A surface crowded with arginine and lysine poses an awkward problem: a binder must accommodate long, positively charged side chains while reaching the nonpolar patches and backbone groups between them. This site, on a YlxR family protein from Mycoplasmatota, spread that mixture over helices, strands and loops. Everything said here about structures and binding outcomes came from computational prediction, not measurement.

Target sequence: MKIYKRRCIIAREQFPVNELIRFVMTQNKEIKIDFLNSKTRIHGRGAYVENKEDKIRQVLDKKLLNRAFKTNIDKAVYQQLSAEMELEWQKKKKENQI

Starting antibody Fv: VH: QVQLVQSGAEVKKPGSSVKVSCKASGGSLDEYIISWVRQAPGQGLEYLGYITPIVSYTRYNQKFKGRVTITADKSTSTAYMELSSLRSEDTAVYYCARRDILLLFDDDSEYWGQGTMVTVSS VL: DVVMTQSPLSLPVTLGQPASISCRSSQSLLDDEGNTWLYWFQQRPGQSPRRLIYKVSNRDSGVPDRFSGSGSGTDFTLKISRVEAEDVGVYYCMQRLDFPYTFGQGTKLEIK

A model of the two together, with the target as the first chain:
């Protein structure tokens, strides 16, 4: 798989995609997380963020996706995205403790 | 309109430090990237680094070998650039500039401060 | 660092005539998404720099349409179709593809 670079919405700097996650607004206006470590991509408009806990928490806490997607995203959606990211981080911590 | 107002001119001795301020009016620092650029007399523009205040992300030009520190104070809407271990070649006008953090698909607006002359002499 | 080379460095122009400024980068400024991170700035005498053109050819708000940018890859051009007295100053190209972001040496435009 070719490693492309994308710009983080916070830093506006290029990073290899394996250092990023992608928030996606689908055609149906759903917001999903694409971890960019699989061969299957979620279709839609993407917003890329460095895959670091503090950066991702700030994006979700500060509702930066509203401006990134030029739409008002419901609080419940942000809560769900945060829960999904916390679960992902918990899984990574357990894997590292083996 | 949006304005960036920088602190006044400074005269410094070699080996000392200078801290230049850049106050943004008309908005929160959380909406911007604040860049620092300098221009030595009669010369071109040189990029020092930037801060993304909402997440406290900084990046510095390694040419300065850690002599540059960029910070932000959200309560006063003010960004700062500190340059340490000053040398005569650091004599320049120092500019701050701001960009909107969040225009993913279009480039942001860009506004520059008036500049701060820093003179380093013995 | 990406090196930005401008020509000419001094550009005397007769009022009402066209002006053209060239900028060359030491590497392509095209990213993997098809964006080209080349910018043009104007610095009038005694003033701060002002962005004129972003991403090769897009004029900032309030920039007269006599200014146009073009180019691709490593070669770029800023054109002024009819130079006016207010256009006197130094023009810089700049890249934002790779940090540190870098400027060309500047082109001083003067009315002769």
């Amino acid at each position: 798989m070719k490693i492309y670079k994308r710009r983080c919405i916070i830093a506006r700097e290029q990073f290899p995609v394996n250092e990023l996650i992608r928030f996606v607004m689908t055609q149906n206006k759903e917001i999903k997380i694409d971890f960019l470590n699989s061969k299957t991509r979620i279709h839609g408009r993407g917003a890329y963020v460095e895959n670091k806990e503090d950066k991702i928490r700030q994006v979700l806490d500060k509702k930066l996706l509203n401006r990134a997607f030029k739409t008002n995203i419901d609080k419940a959606v942000y809560q769900q995205l945060s829960a999904e990211m916390e679960l992902e981080w918990q899984k990574k911590k357990k894997e590292n403790q083996i | 309109q949006v304005q960036l107002v920088q602190s006044g001119a400074e005269v410094k001795k070699p080996g000392s430090s200078v801290k230049v301020s850049c106050k943004a009016s008309g908005g929160s620092l959380d909406e911007y990237i604040i860049s620092w650029v300098r221009q030595a007399p009669g010369q071109g523009l040189e990029y020092l680094g930037y801060i993304t205040p909402i997440v406290s992300y900084t990046r510095y030009n390694q040419k300065f070998k850690g002599r540059v520190t960029i910070t932000a104070d959200k309560s006063t809407s003010t960004a700062y650039m500190e340059l340490s271990s000053l040398r005569s070649e650091d004599t320049a006008v120092y500019y701050c500039a701001r960009r909107d953090i969040l225009l993913l698909f279009d480039d942001d607006s860009e506004y520059w401060g008036q500049g701060t002359m820093v003179t380093v002499s013995s | 660092d990406v090196v930005m080379t401008q020509s000419p460095l001094s550009l005397p122009v007769t009022l009402g005539q066209p002006a053209s400024i060239s900028c060359r980068s030491s590497q392509s400024l095209l990213d993997d998404e098809g964006n080209t991170w080349l910018y043009w700035f104007q610095q009038r005498p005694g003033q701060s720099p002002r962005r004129l053109i972003y991403k090769v050819s897009n004029r900032d708000s309030g920039v007269p349409d006599r200014f146009s940018g073009s180019g691709s890859g490593t070669d770029f051009t800023l054109k002024i179709s009819r130079v006016e007295a207010e256009d006197v100053g130094v023009y810089y190209c700049m890249q934002r593809l790779d940090f540190p972001y870098t400027f060309g040496q500047g082109t001083k435009l003067e009315i002769k």

Numbering is sequential along each chain and follows no antibody scheme. Binder residues are marked VH or VL, and all others belong to the target. The starting Fv served as the first lead.

## Trial 1

VH E31Q in CDR-H1, with VH D100Q and VH L103Q in CDR-H3, was predicted to impair binding. Both acids had formed salt bridges with target Arg67, whereas the leucine only grazed Arg12. The variant could not be placed reliably, so lost charge pairing remained only a plausible cause.

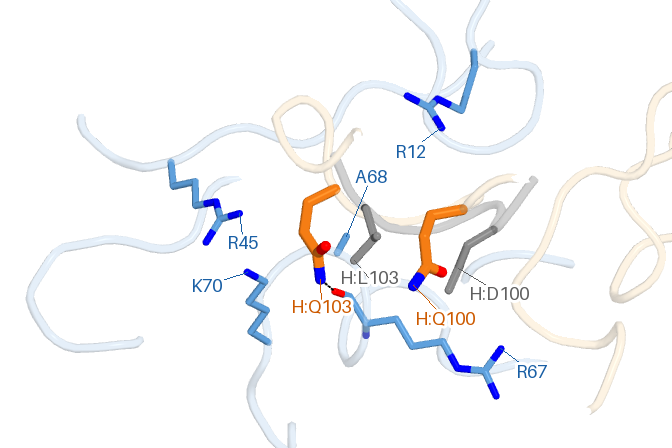
VH L103Q and VH D100Q, with old side chains gray and new ones orange, beside target Arg12, Arg67 and Lys70 in blue. Each close-up shows one of several predicted models, with close polar atoms joined by dashes; the text goes by what most predictions agree on, which may be fewer bonds.

## Trial 2

The modeled complex suggested that VL L97Q and VL Y101K, both in CDR-L3, left binding about the same as the current lead's. The glutamine gained a backbone hydrogen bond to target Arg7, while the lysine gave up the tyrosine's faint contacts with Arg12 and Glu13. Neither was kept.

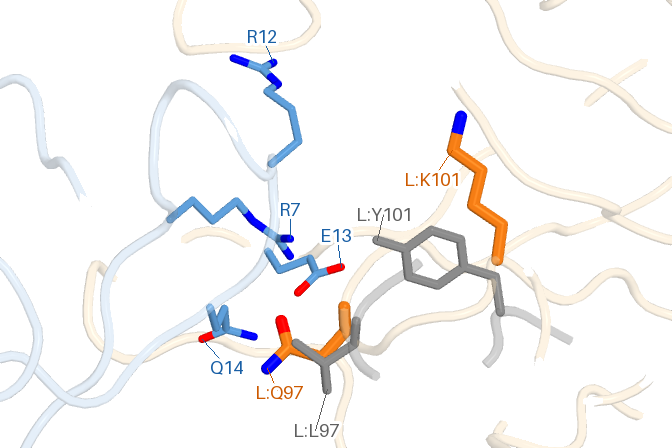
VL L97Q and VL Y101K with target Arg7, Arg12, Glu13 and Gln14.

## Trial 3

With VH I54V (CDR-H2), VL D31L (CDR-L1) and VL D98K (CDR-L3), predicted binding got much worse. The isoleucine had rested against target Lys62 and Leu64, and both aspartates had brushed Gln14. No dependable pose emerged. Reduced packing or a more positive binder facing a basic site could have contributed.

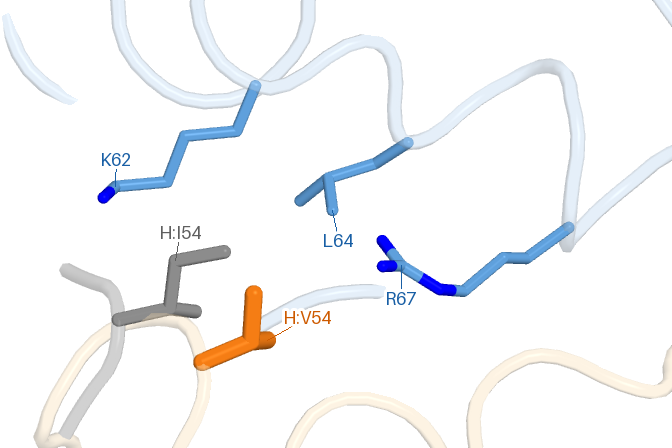
VH I54V with target Lys62, Leu64 and Arg67.

## Trial 4

Judged against the current lead, the VH R99Q and VL L97E variant's predicted hold was neither firmer nor looser. The CDR-H3 glutamine removed a positive charge beside target Arg12, and the glutamate turned light contacts with Arg7 and Gln14 into hydrogen bonds. VH Leu102 left Leu64, perhaps offsetting these gains. The lead stood.

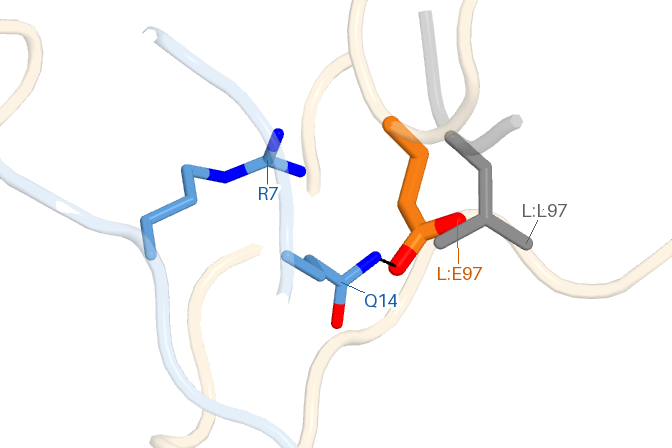
VL L97E with target Arg7 and Gln14.

## Trial 5

Swapping in VH V55E (CDR-H2) and VL W37D (CDR-L1) gave a much weaker predicted binder. The valine had nestled against target Ile10 and Gln58, and the tryptophan against Arg7. Carboxylates presumably replaced those nonpolar surfaces poorly, though no trustworthy pose was available to check.

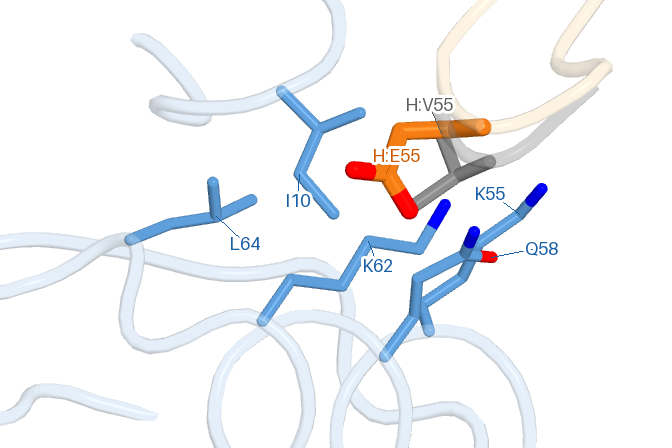
VH V55E with target Ile10, Gln58 and Leu64.

## Trial 6

VH T52V and VH I101Y were predicted to improve binding greatly, and this variant became the current lead. In CDR-H2, valine grazed target Ile10 just as threonine had. In CDR-H3, the isoleucine's backbone hydrogen bond to Arg12 gave way to a tyrosine that lay against Arg12 and hydrogen-bonded to the Ile9 backbone, roles suited to a ring bearing a hydroxyl. VH Leu103 also took over Leu64 and Arg67 from VH Leu102. Neither substitution was tested alone.

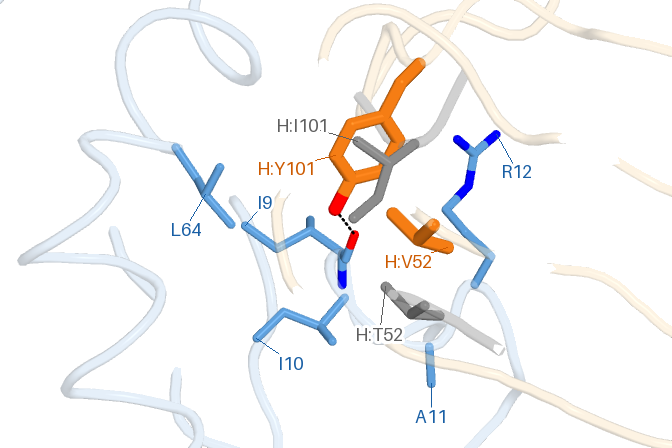
VH I101Y and VH T52V with target Ile9, Ile10 and Arg12.

## Trial 7

The modeled complex suggested that VH L103M, VL E33W and VL L97Q loosened binding sharply. Methionine lost the leucine's packing against target Ile9, Leu64, Arg67 and Ala68. The CDR-L1 tryptophan lost a salt bridge to Arg6, and glutamine lost a backbone hydrogen bond to Arg7. These losses could not be weighed separately.

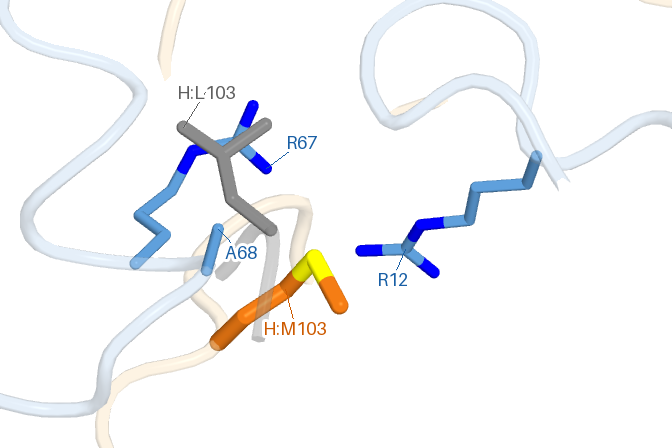
VH L103M with target Arg12, Arg67 and Ala68, the old binder overlaid on the new pose.

## Trial 8

When it came to VH I33E (CDR-H1) and VH L104T (CDR-H3), computed binding got worse. Glutamate only brushed target Arg12, where isoleucine had packed, and formed no salt bridge. The smaller, polar threonine left the leucine's patch on Arg45, Gly46, Ala47, Ala68 and Phe69. Lost packing was a likely explanation.

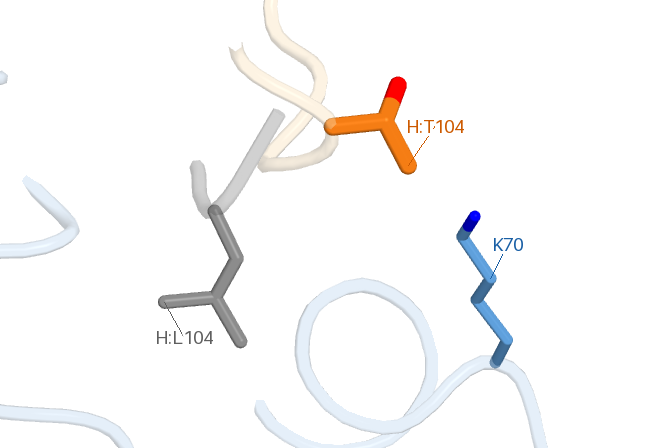
VH L104T with target Lys70, the old binder overlaid on the new pose.

## Trial 9

Against the current lead, the VH V55S variant's predicted hold was far looser. Valine had packed against target Gln58 and made a backbone hydrogen bond to it, while serine yielded no reliable pose. Serine has the same backbone groups, so the valine's branched, nonpolar side chain probably mattered.

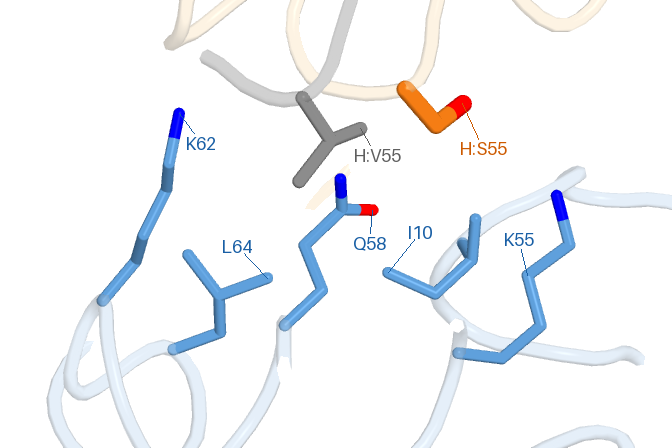
VH V55S with target Ile10, Gln58 and Leu64.

## Trial 10

With VH L104F, VL D32P and VL D98P swapped in, the Fv ended up a much weaker predicted binder. VL Asp32 in CDR-L1 had engaged target Lys2, Tyr4 and the Lys5 backbone, and VL Asp98 had hydrogen-bonded to Gln14. Prolines might have distorted those loops, or phenylalanine crowded the leucine's patch, but the pose was too uncertain to tell.

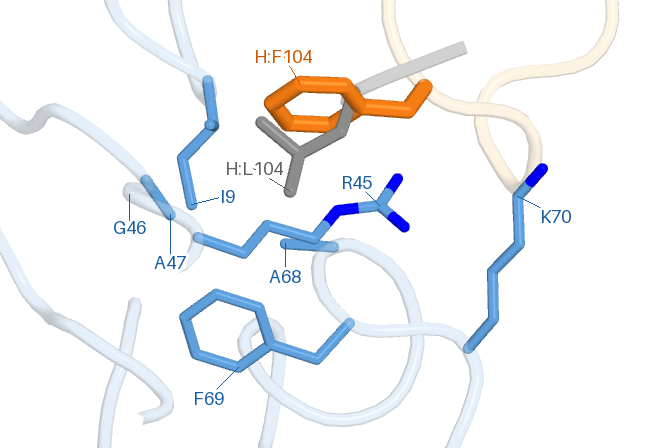
VH L104F with target Arg45, Gly46, Ala47, Ala68 and Phe69.

## Trial 11

VH R99S with VL E33D was predicted to impair binding. Serine replaced a like-charge encounter with a hydrogen bond to target Arg12, and aspartate kept the Arg6 salt bridge, so the local contacts did not explain the result. Nearby, CDR-H3 rearranged its packing on Leu64 and Arg67.

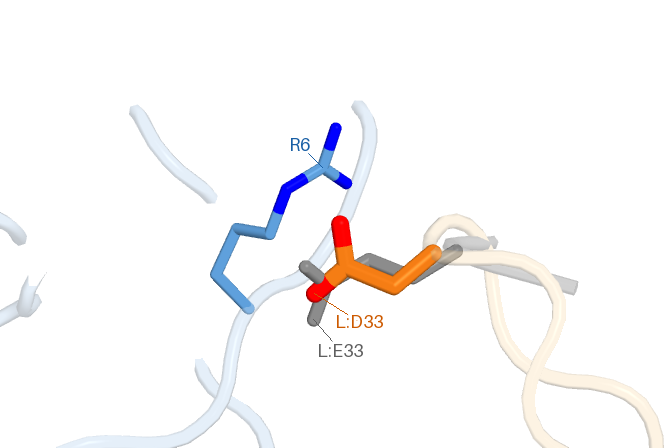
VL E33D with target Arg6.

## Trial 12

The modeled complex suggested that VH R59T in CDR-H2 tightened binding, and it joined the current lead. Arginine had only skimmed target Glu13, and threonine made no lasting contact. The contacts offered no explanation, though shedding positive charge near a basic target may have helped.

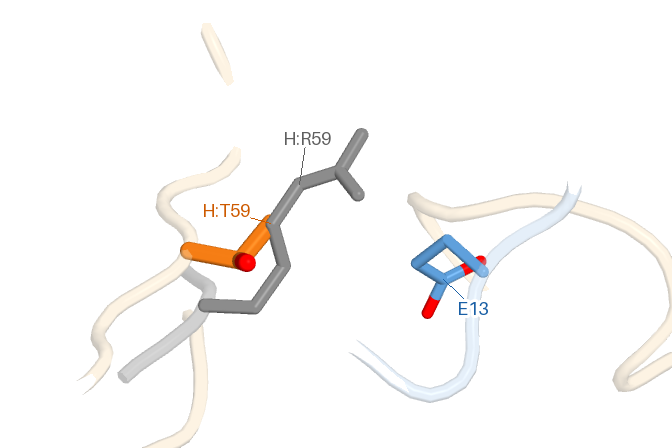
VH R59T with target Glu13.

## Trial 13

For VH V55A, VH Y101K and VL Y101W together, predicted binding got much worse. Alanine kept the backbone hydrogen bond to target Gln58 but no longer packed against it. Lysine lost the tyrosine's bond to Ile9 and only grazed the similarly charged Arg12. Tryptophan, lacking a hydroxyl, lost the hydrogen bond and packing that VL Tyr101 had made with Glu13. Any of these could have contributed.

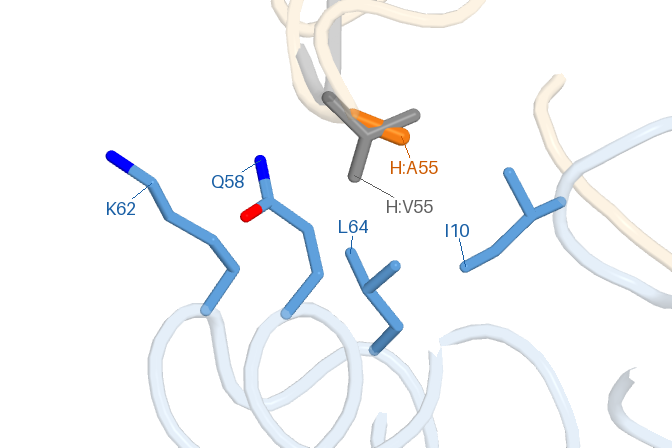
VH V55A with target Ile10, Gln58, Lys62 and Leu64.

## Trial 14

Judged against the current lead, the VL E33Q and VL W37Y variant's modeled hold was about the same. Glutamine lay against target Arg6 as glutamate had, and tyrosine preserved the aromatic packing on Arg7 while adding a hydrogen bond. Similar shapes apparently did similar work, and neither was carried forward.

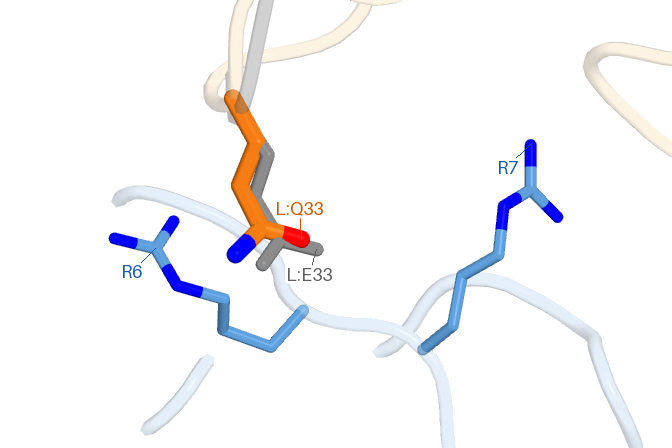
VL E33Q with target Arg6 and Arg7.

## Trial 15

Introducing VH Y101L, VL D32W and VL E33S produced a far weaker predicted binder with no well-defined pose. Leucine lacked the ring and hydroxyl that had met target Arg12 and Ile9. CDR-L1 also lost two acids that had faced Lys2 and Arg6, so the cause remained unresolved.

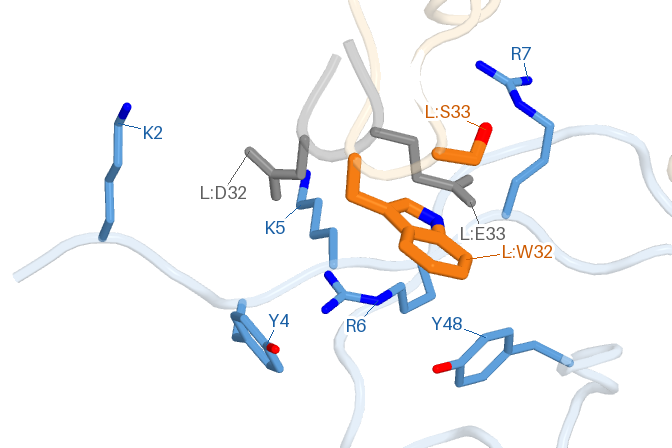
VL D32W and VL E33S with target Lys2, Tyr4, Lys5 and Arg6.

## Trial 16

VH E31D, VH L103K and VL D32N were predicted to improve binding, and all entered the current lead. The shorter acid retained the salt bridge to target Arg67. Lysine gave up packing on Ile9, Arg67 and Ala68, while VH Leu102 picked up Arg67 and VH Ile54 gained Lys62. Asparagine kept the Tyr4 and Lys5 contacts but lost the Lys2 salt bridge. This mixed exchange did not clearly explain the gain.

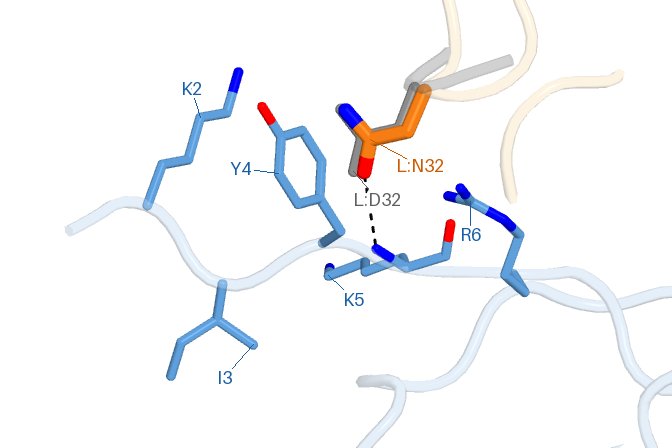
VL D32N with target Lys2, Tyr4 and Lys5.

## Trial 17

The modeled complex suggested that VL N35D and VL L97D loosened binding versus the current lead. VL position 35, in CDR-L1, made no consistent contact either way. VL Asp97 traded a backbone hydrogen bond to target Arg7 for a salt bridge and also bonded to Gln14. However, VL Asp98 and VL Phe99 lost hydrogen bonds to Gln14 and Glu13 respectively, possibly outweighing those gains.

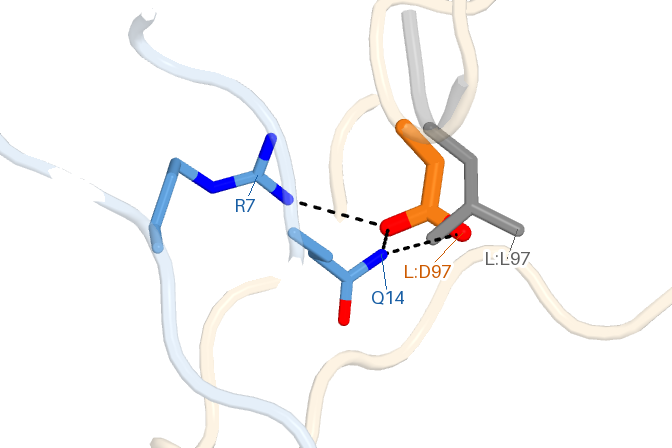
VL L97D with target Arg7 and Gln14.

## Trial 18

As for VH Y57K in CDR-H2 with VL E33Q, predicted binding got much worse, and no credible pose remained. The tyrosine had covered target Ile10, Ala11 and Lys55, and the glutamate had rested on Arg6. VL E33Q had been tolerated in trial 14, hinting that a charge suited the tyrosine's patch poorly, although VH Y57K was never isolated.

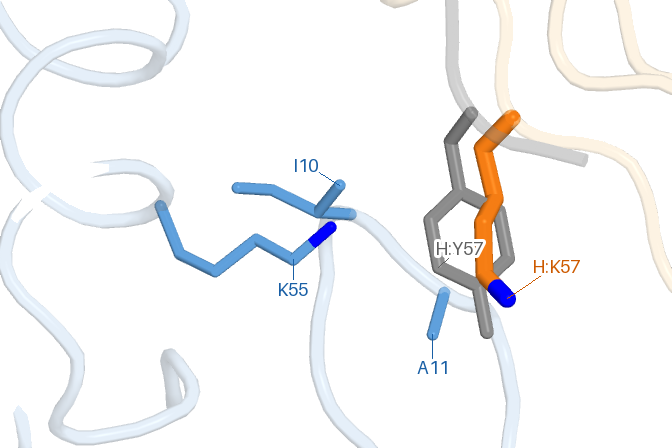
VH Y57K with target Ile10, Ala11 and Lys55.

## What the predictions favored

The best design came from trial 16 and was predicted to bind far better than the start, with a confidently modeled interface. It carried VH E31D, T52V, R59T, I101Y and L103K, plus VL D32N.

Final Fv: VH: QVQLVQSGAEVKKPGSSVKVSCKASGGSLDDYIISWVRQAPGQGLEYLGYIVPIVSYTTYNQKFKGRVTITADKSTSTAYMELSSLRSEDTAVYYCARRDYLKLFDDDSEYWGQGTMVTVSS VL: DVVMTQSPLSLPVTLGQPASISCRSSQSLLDNEGNTWLYWFQQRPGQSPRRLIYKVSNRDSGVPDRFSGSGSGTDFTLKISRVEAEDVGVYYCMQRLDFPYTFGQGTKLEIK

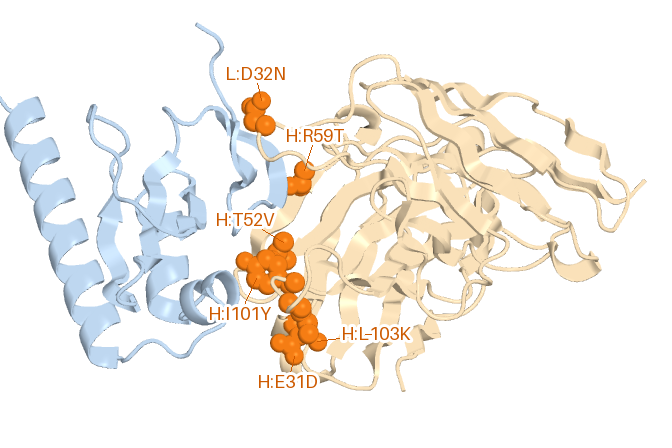
The whole final complex, with the target pale blue, the binder pale orange and side chains that differ from the start as orange spheres.

The predictions favored nonpolar and aromatic packing supported by hydrogen bonds. In CDR-H2, this meant branched hydrophobic residues at VH 54 and 55 against target Gln58, Lys62 and Leu64, with tyrosines at VH 50 and 57 around Ala11. In CDR-H3, VH Tyr101 spanned Ile9 and Arg12, while VH Leu102 covered Ile9 and Arg67. An acid at VH 31 paired with Arg67, and threonine was preferred over arginine at VH 59.

Along the target's strands, the models favored an aromatic residue at VL 37 against Arg7, a small polar residue at VL 32 for the Lys5 backbone, and hydrogen bonds from VL Asp98 and VL Tyr101 to Gln14 and Glu13.

They argued against shrinking VH Val55 or making it polar, replacing packing residues with charged ones at VH 57, VH 101 or VL 37, and putting prolines in the VL contact loops. Only the evidence for VH V55S and VH R59T came from single substitutions. Although the site was strongly basic, no variant that placed an acid at a new position improved predicted binding.